# Design review: a nanobody against 1,4-dihydroxy-2-naphthoyl-CoA hydrolase

The target was a bacterial 1,4-dihydroxy-2-naphthoyl-CoA hydrolase.

Target sequence: MTGRPLPWTGPFQDLLGYAGRVEADGAVVLELDVGERHVNQYGVAHGGITLTLLDAAGGLAALVAADAPERVATISMATNFVRGVMPGRVRAVGRVEHMGGTVAHTRMELFDAGGRLLAEAQGAYRLFRRRDAGDGGSPAP

Starting nanobody, numbered sequentially along the chain: QVQLVESGGGLVQAGGSLRLSCAASGSSTNFFLEGWYRQAPGKQRELVAAIKILGTIKYADSVKGRFTLSRDNAKNTVYLQMNSLKPEDTAVYYCNVFAGRNYWGQGTQVTVSS

Predicted structure:
Amino acid sequence: MTGRPLPWTGPFQDLLGYAGRVEADGAVVLELDVGERHVNQYGVAHGGITLTLLDAAGGLAALVAADAPERVATISMATNFVRGVMPGRVRAVGRVEHMGGTVAHTRMELFDAGGRLLAEAQGAYRLFRRRDAGDGGSPAP
Amino acid sequence: QVQLVESGGGLVQAGGSLRLSCAASGSSTNFFLEGWYRQAPGKQRELVAAIKILGTIKYADSVKGRFTLSRDNAKNTVYLQMNSLKPEDTAVYYCNVFAGRNYWGQGTQVTVSS
């Protein structure tokens, strides 16, 4: 199985144009066709695009591992930019390395269409778990 | 964007059975965390059963062995088979799915009389 498509969208995801899936082992894969709206004046993807894909992959991996907590928020990322990101298809992969009670620790990598590493990161994500009782965090009738 | 319709609630004698259905419709066709919660009068809402994102099913301890959650992928419908019902199962039962955010149904009343 090539993974389940992530069925949700948000305004920032729609703005940038990336889409994702979750693999059977819990890894999250995001794909983006890097085009003119993503590049700087030199025709290379803005570093913010790389950071966005890595952050989203890490945060979504944490979301999947924690079964969609109420919120997931980025605490930190440490990123190595290995190669410039040229126009074309790229693939970001996020995985949980360690799941704590309130923090998920992740590893993320970005690859070009040929499978070359473009960037890598380690991340930490705060989990705000859903309450099954007592706090009013879910809608009521 | 996503609508959930619960059905199958009602009044039943203790020891009886009911089957709840939750049909999902809307622009999304992939739903995660399909499950059921319940809220009794004066109580907070609690988990009854849900399908975790990676596919295992979690049940509340109070219903394990009596309730069975299942899914019909072709109909985007989740079922809760409730057997050996007890008066303490009386509650409004709500369907929940995750598709980028949590979506909740209107609720269906289950009343178990002694």

Every structure and binding effect described here was computed, not measured.

## 1. K58→L

Binder K58, in CDR2, had no stable contact with the target. According to the prediction, K58→L made the binder better at holding the target.

The leucine lay against target D67. Binder F32 also shifted from target W8 and V22 to T9, L60 and L63, while binder N30 left target P7. The gain may have come from local packing or from this wider resettling. The mutant became the reference, the design to beat.

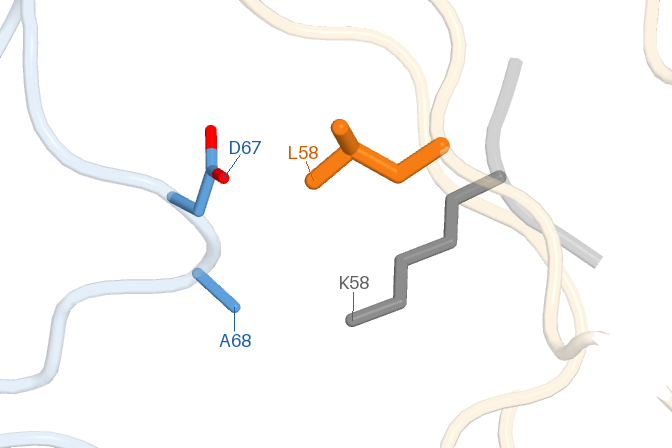
K58→L near target D67 and A68, with the old side chain gray, the new one orange and target residues blue. Here and below, any dashes link polar atoms that lie close in one sampled model; the description keeps to bonds found in a majority of the models.

## 2. L54→F and A99→G

In CDR2, L54 rested on target V22 and A24; in CDR3, A99 grazed target P7 and W8. With both replaced, predicted binding was greatly weakened relative to the reference.

No reliable pose emerged. The ring may have been too bulky for the leucine's site, or glycine may have loosened CDR3.

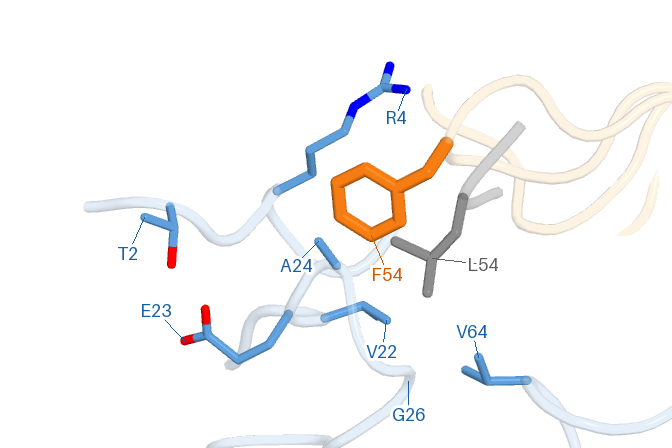
L54→F near target R4, V22 and A24.

## 3. L33→Y, L58→N and N96→Y

Binder L33 (CDR1) touched target A68, L58 met target D67, and N96 (CDR3) brushed target R130. Set against the reference, the triple mutant's computed binding was far inferior.

It could not be placed with confidence. Crowding by the tyrosines and loss of leucine packing were both plausible, but could not be separated.

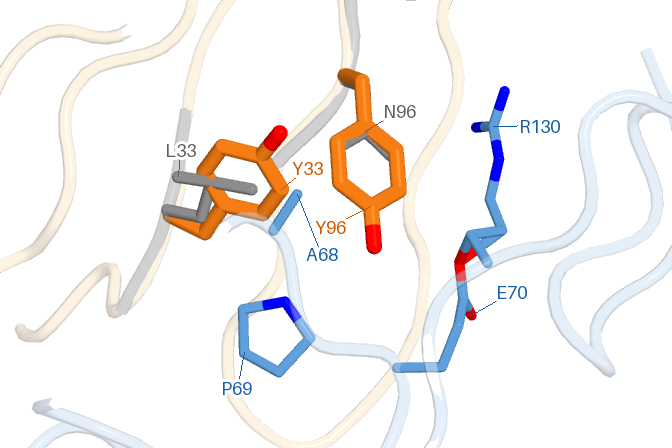
L33→Y and N96→Y, overlaid on the reference pose, near target A68, P69, E70 and R130.

## 4. K52→V

K52, in CDR2, hydrogen-bonded to the backbone of target V64, A65 and A66 and formed a salt bridge with target D67. With valine there, predicted affinity fell far below the reference's.

The mutant had no dependable pose. Backbone carbonyls at a helix end and a nearby carboxylate suit a lysine's positive tip, so short, nonpolar valine probably removed an anchor.

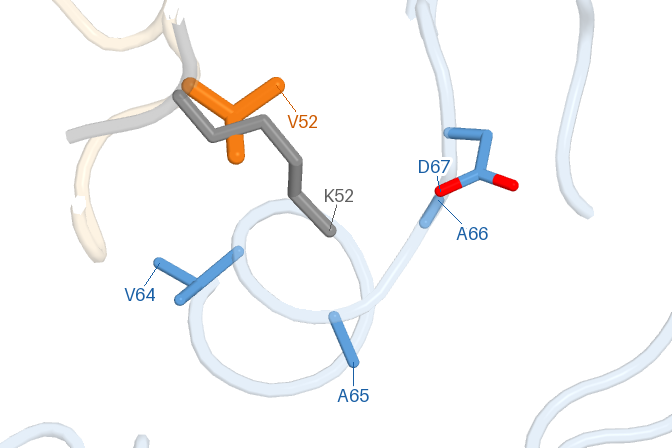
K52→V, overlaid on the reference pose, near target V64, A65, A66 and D67.

## 5. S28→I and R101→I

S28 (CDR1) and R101 (CDR3) each skimmed target W8. With isoleucine at both, the modelled grip on the target was tighter than before.

Neither isoleucine made lasting contact. Binder N30 exchanged its hydrogen bond to the target P5 backbone for packing against P5 and P7, which did not clearly explain the gain. This mutant became the reference.

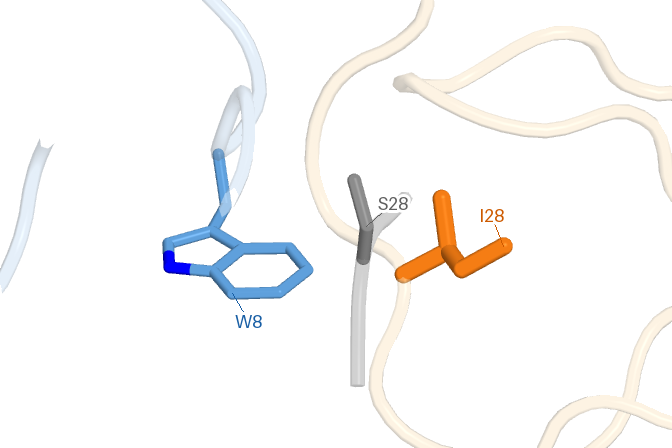
S28→I near target W8.

## 6. L33→A and L58→F

Binder L33 and L58 sat against target A68 and D67, respectively. The double mutant was predicted to bind less tightly than the reference.

A33 fell short of the target, F58 still met target D67, and binder W104 lost target R130. Lost packing or an awkward ring at 58 could have been responsible; neither replacement was tested alone.

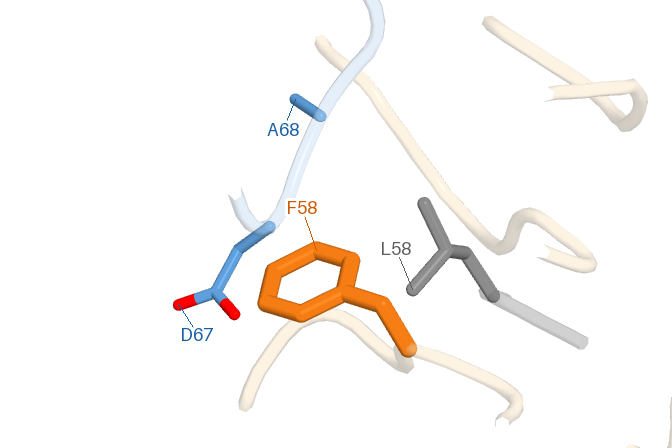
L58→F near target D67 and A68.

## 7. I53→F, L54→D and A99→G

I53, in CDR2, lay against target V22 and V64, and its backbone hydrogen-bonded to target R4. Binder L54 contacted target R4, V22 and A24, while A99 grazed target P7 and W8. The prediction was that these replacements made the binder far worse at holding the target.

F53 kept the hydrogen bond and met target R4, P7 and V22, but D54 only brushed R4, and G99 only W8. Among gains and losses elsewhere, binder K52 lost its bond to target A65. Placing a charge beside the nonpolar V22 and A24 was a likely cost, though not isolated.

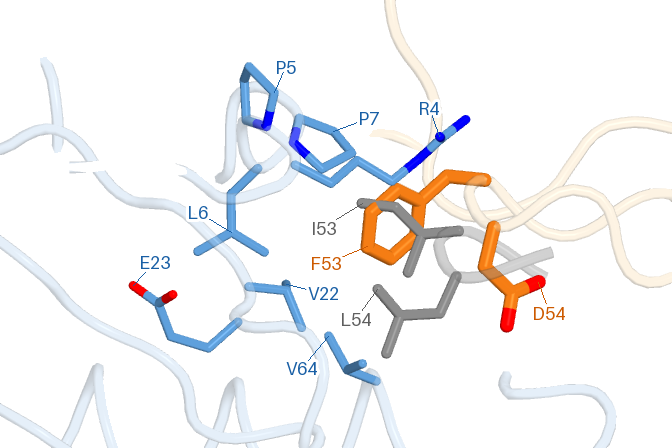
I53→F and L54→D near target R4, P7, V22 and V64.

## 8. A99→V

Binder A99, in glancing contact with target P7 and W8, was replaced alone. Predicted binding was essentially unchanged relative to the reference.

V99 settled against target P7, and binder N30 picked up target L6. The site apparently had room for a small branched side chain without rewarding it. The reference kept alanine.

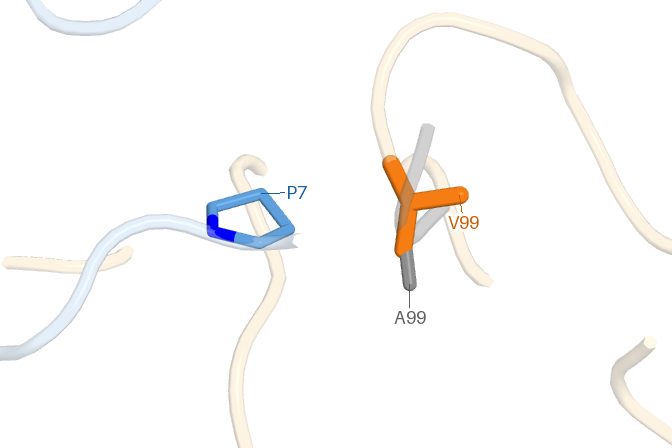
A99→V near target P7.

## 9. I53→F and L54→F

Binder I53 and L54 together covered target R4, V22, A24 and V64. Compared with the reference, the mutant carrying both phenylalanines showed far inferior computed binding.

No trustworthy pose was found. Adjacent rings probably overfilled this surface, consistent with mutants 2 and 7, and here no glycine at 99 shared the blame.

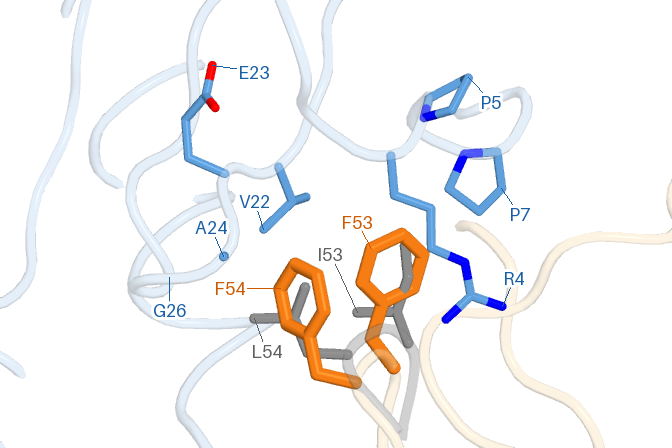
I53→F and L54→F near target R4, P7, V22 and A24.

## 10. F32→K, L33→E and F98→Y

F32, in CDR1, nestled among target L6, P7, T9, L60, L63 and V64. Binder L33 touched target A68, and F98 (CDR3) lay on target L63, P69 and E70. Predicted affinity dropped steeply from the reference's.

The binding arrangement was uncertain. All three replacements added polarity to largely nonpolar contacts, where shedding water from charges or a hydroxyl was probably costly.

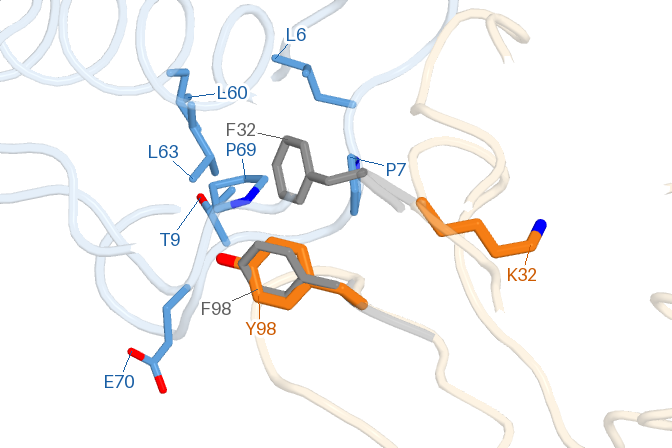
F98→Y and F32→K, overlaid on the reference pose, near target P7, L60, L63 and P69.

## 11. L58→K and N102→D

Binder L58 leaned on target D67, and N102 (CDR3) just reached target E70. The mutant's modelled grip was looser than before.

K58 packed against target D67 and formed a salt bridge with it, while D102 paired with target R130. Exposed salt bridges often fail to repay the cost of displacing water, which may have applied here. The result agreed with mutant 1's preference for leucine, although D102 could also have contributed.

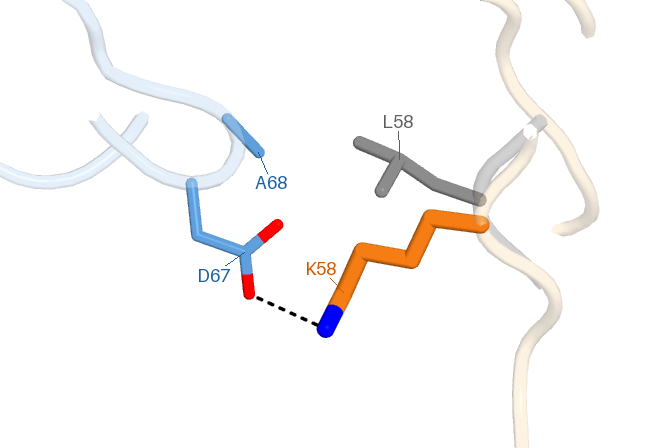
L58→K near target D67 and A68.

## 12. N30→L and L54→Q

N30, in CDR1, rested on target P5 and P7, and binder L54 on target R4, V22 and A24. This mutant was expected from the computation to bind less tightly than the reference.

L30 kept the proline contacts, but Q54 merely skimmed target V22, E23, A24 and V64. Among other shifts, binder R71 approached the similarly charged target R4. Weaker nonpolar packing at 54 seemed the likeliest cause, though it was not isolated.

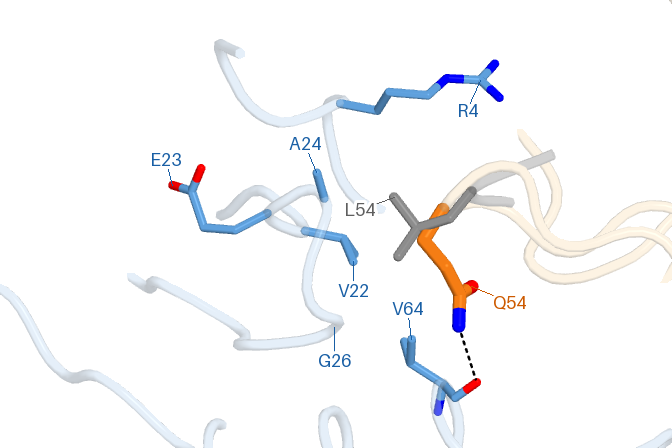
L54→Q near target R4, V22, E23 and A24.

## 13. F32→I, L33→A and A99→V

Binder F32 spanned target L6, P7, T9, L60, L63 and V64; L33 met target A68, and A99 grazed target P7 and W8. According to the prediction, the replacements together made the binder better at holding the target.

I32 touched only target P7 and V64, A33 had no stable partner, and V99 lay against target P7. Binder N102 gained a hydrogen bond to target E70, and binder I53 traded packing on target V64 for R4. Smaller CDR1 side chains may have let the loops seat better. A99→V had been neutral alone and L33→A had appeared in a weaker mutant, which suggested a role for I32 without establishing one. This mutant became the reference.

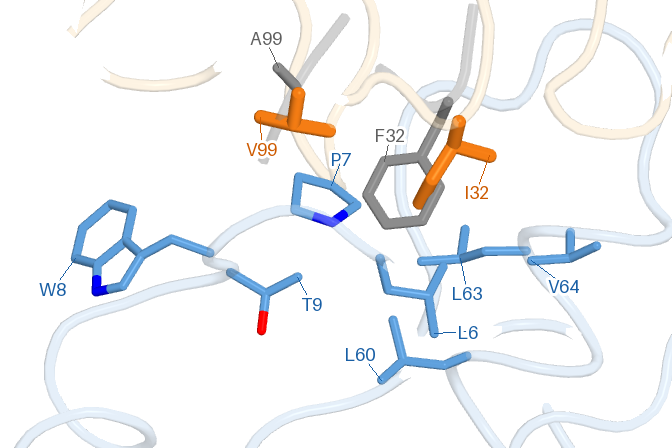
F32→I and A99→V near target P7, L63 and V64.

## 14. F98→Y

Binder F98 lay on target L63, P69 and E70, and tyrosine added only a hydroxyl. Predicted binding was greatly weakened relative to the reference.

Y98 touched the same residues, so the contacts did not explain the loss. The hydroxyl may have been partly buried without a hydrogen-bond partner, which could also have hurt mutant 10.

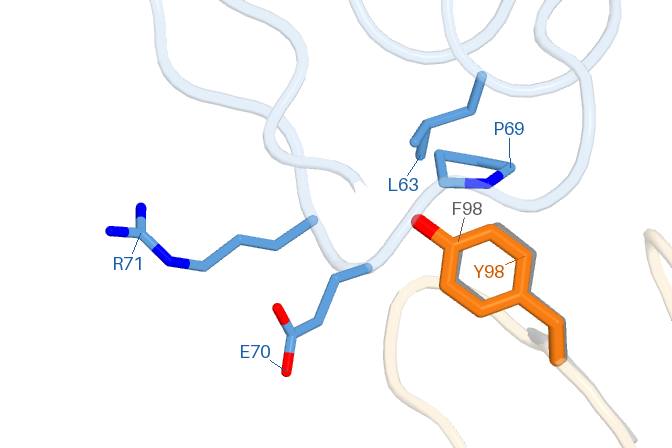
F98→Y near target L63, P69 and E70.

## 15. L58→P

Binder L58 still rested against target D67. Set against the reference, the proline mutant's computed binding was inferior.

P58 kept that contact. Binder N30 and N102 gained hydrogen bonds to the backbone of target L6 and P69, respectively, and binder L47 reached target A68. Proline's rigid ring and missing amide hydrogen may have strained the end of CDR2 enough to outweigh these additions.

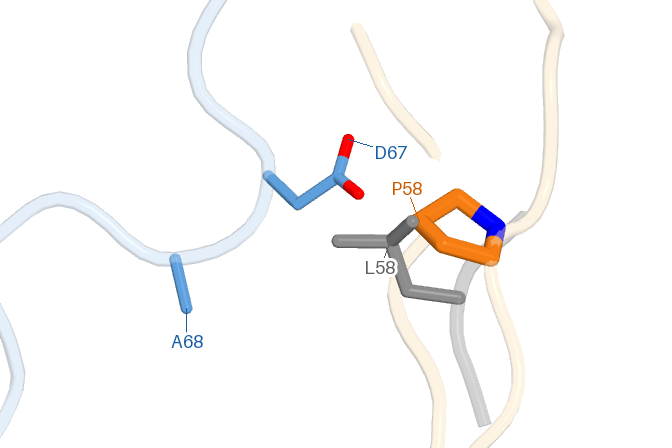
L58→P near target D67 and A68.

## The final design and what the target wants

Mutant 13 was the best overall, with far better predicted binding than the start. It carried S28→I, F32→I, L33→A, K58→L, A99→V and R101→I.

Final sequence: QVQLVESGGGLVQAGGSLRLSCAASGSITNFIAEGWYRQAPGKQRELVAAIKILGTILYADSVKGRFTLSRDNAKNTVYLQMNSLKPEDTAVYYCNVFVGINYWGQGTQVTVSS

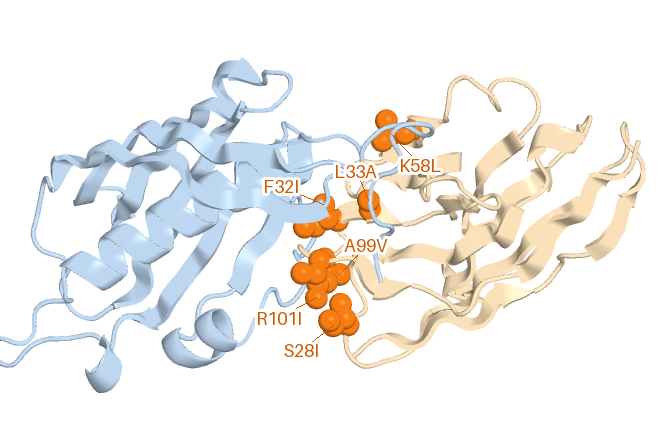
The final complex, with the target pale blue, the binder pale orange and side chains that differ from the start as orange spheres.

In this confidently modelled interface, the predictions most clearly favored keeping binder K52, against the target's V64–A66 backbone and D67, and binder F98, on target L63, P69 and E70. A single replacement at either was very costly.

Around them, the predictions favored aliphatic side chains: I53 and L54 over target R4, V22 and A24, L58 beside target D67, and, in combination with A33 and V99, I32 on target P7 and V64. I28 and I101 helped as a pair without stable contacts. Binder N30 met target P5 and N102 bonded to target E70, while framework Y37, R45 and W104, never varied, lay against target R130.

The predictions disfavored tyrosine at 98, valine at 52, and lysine or proline at 58. Mutants with rings at 53 or 54, or polar residues at 54, also fared poorly, though always with several replacements at once. Well-fitting nonpolar side chains around the lysine anchor appeared to matter more than extra contacts or new salt bridges.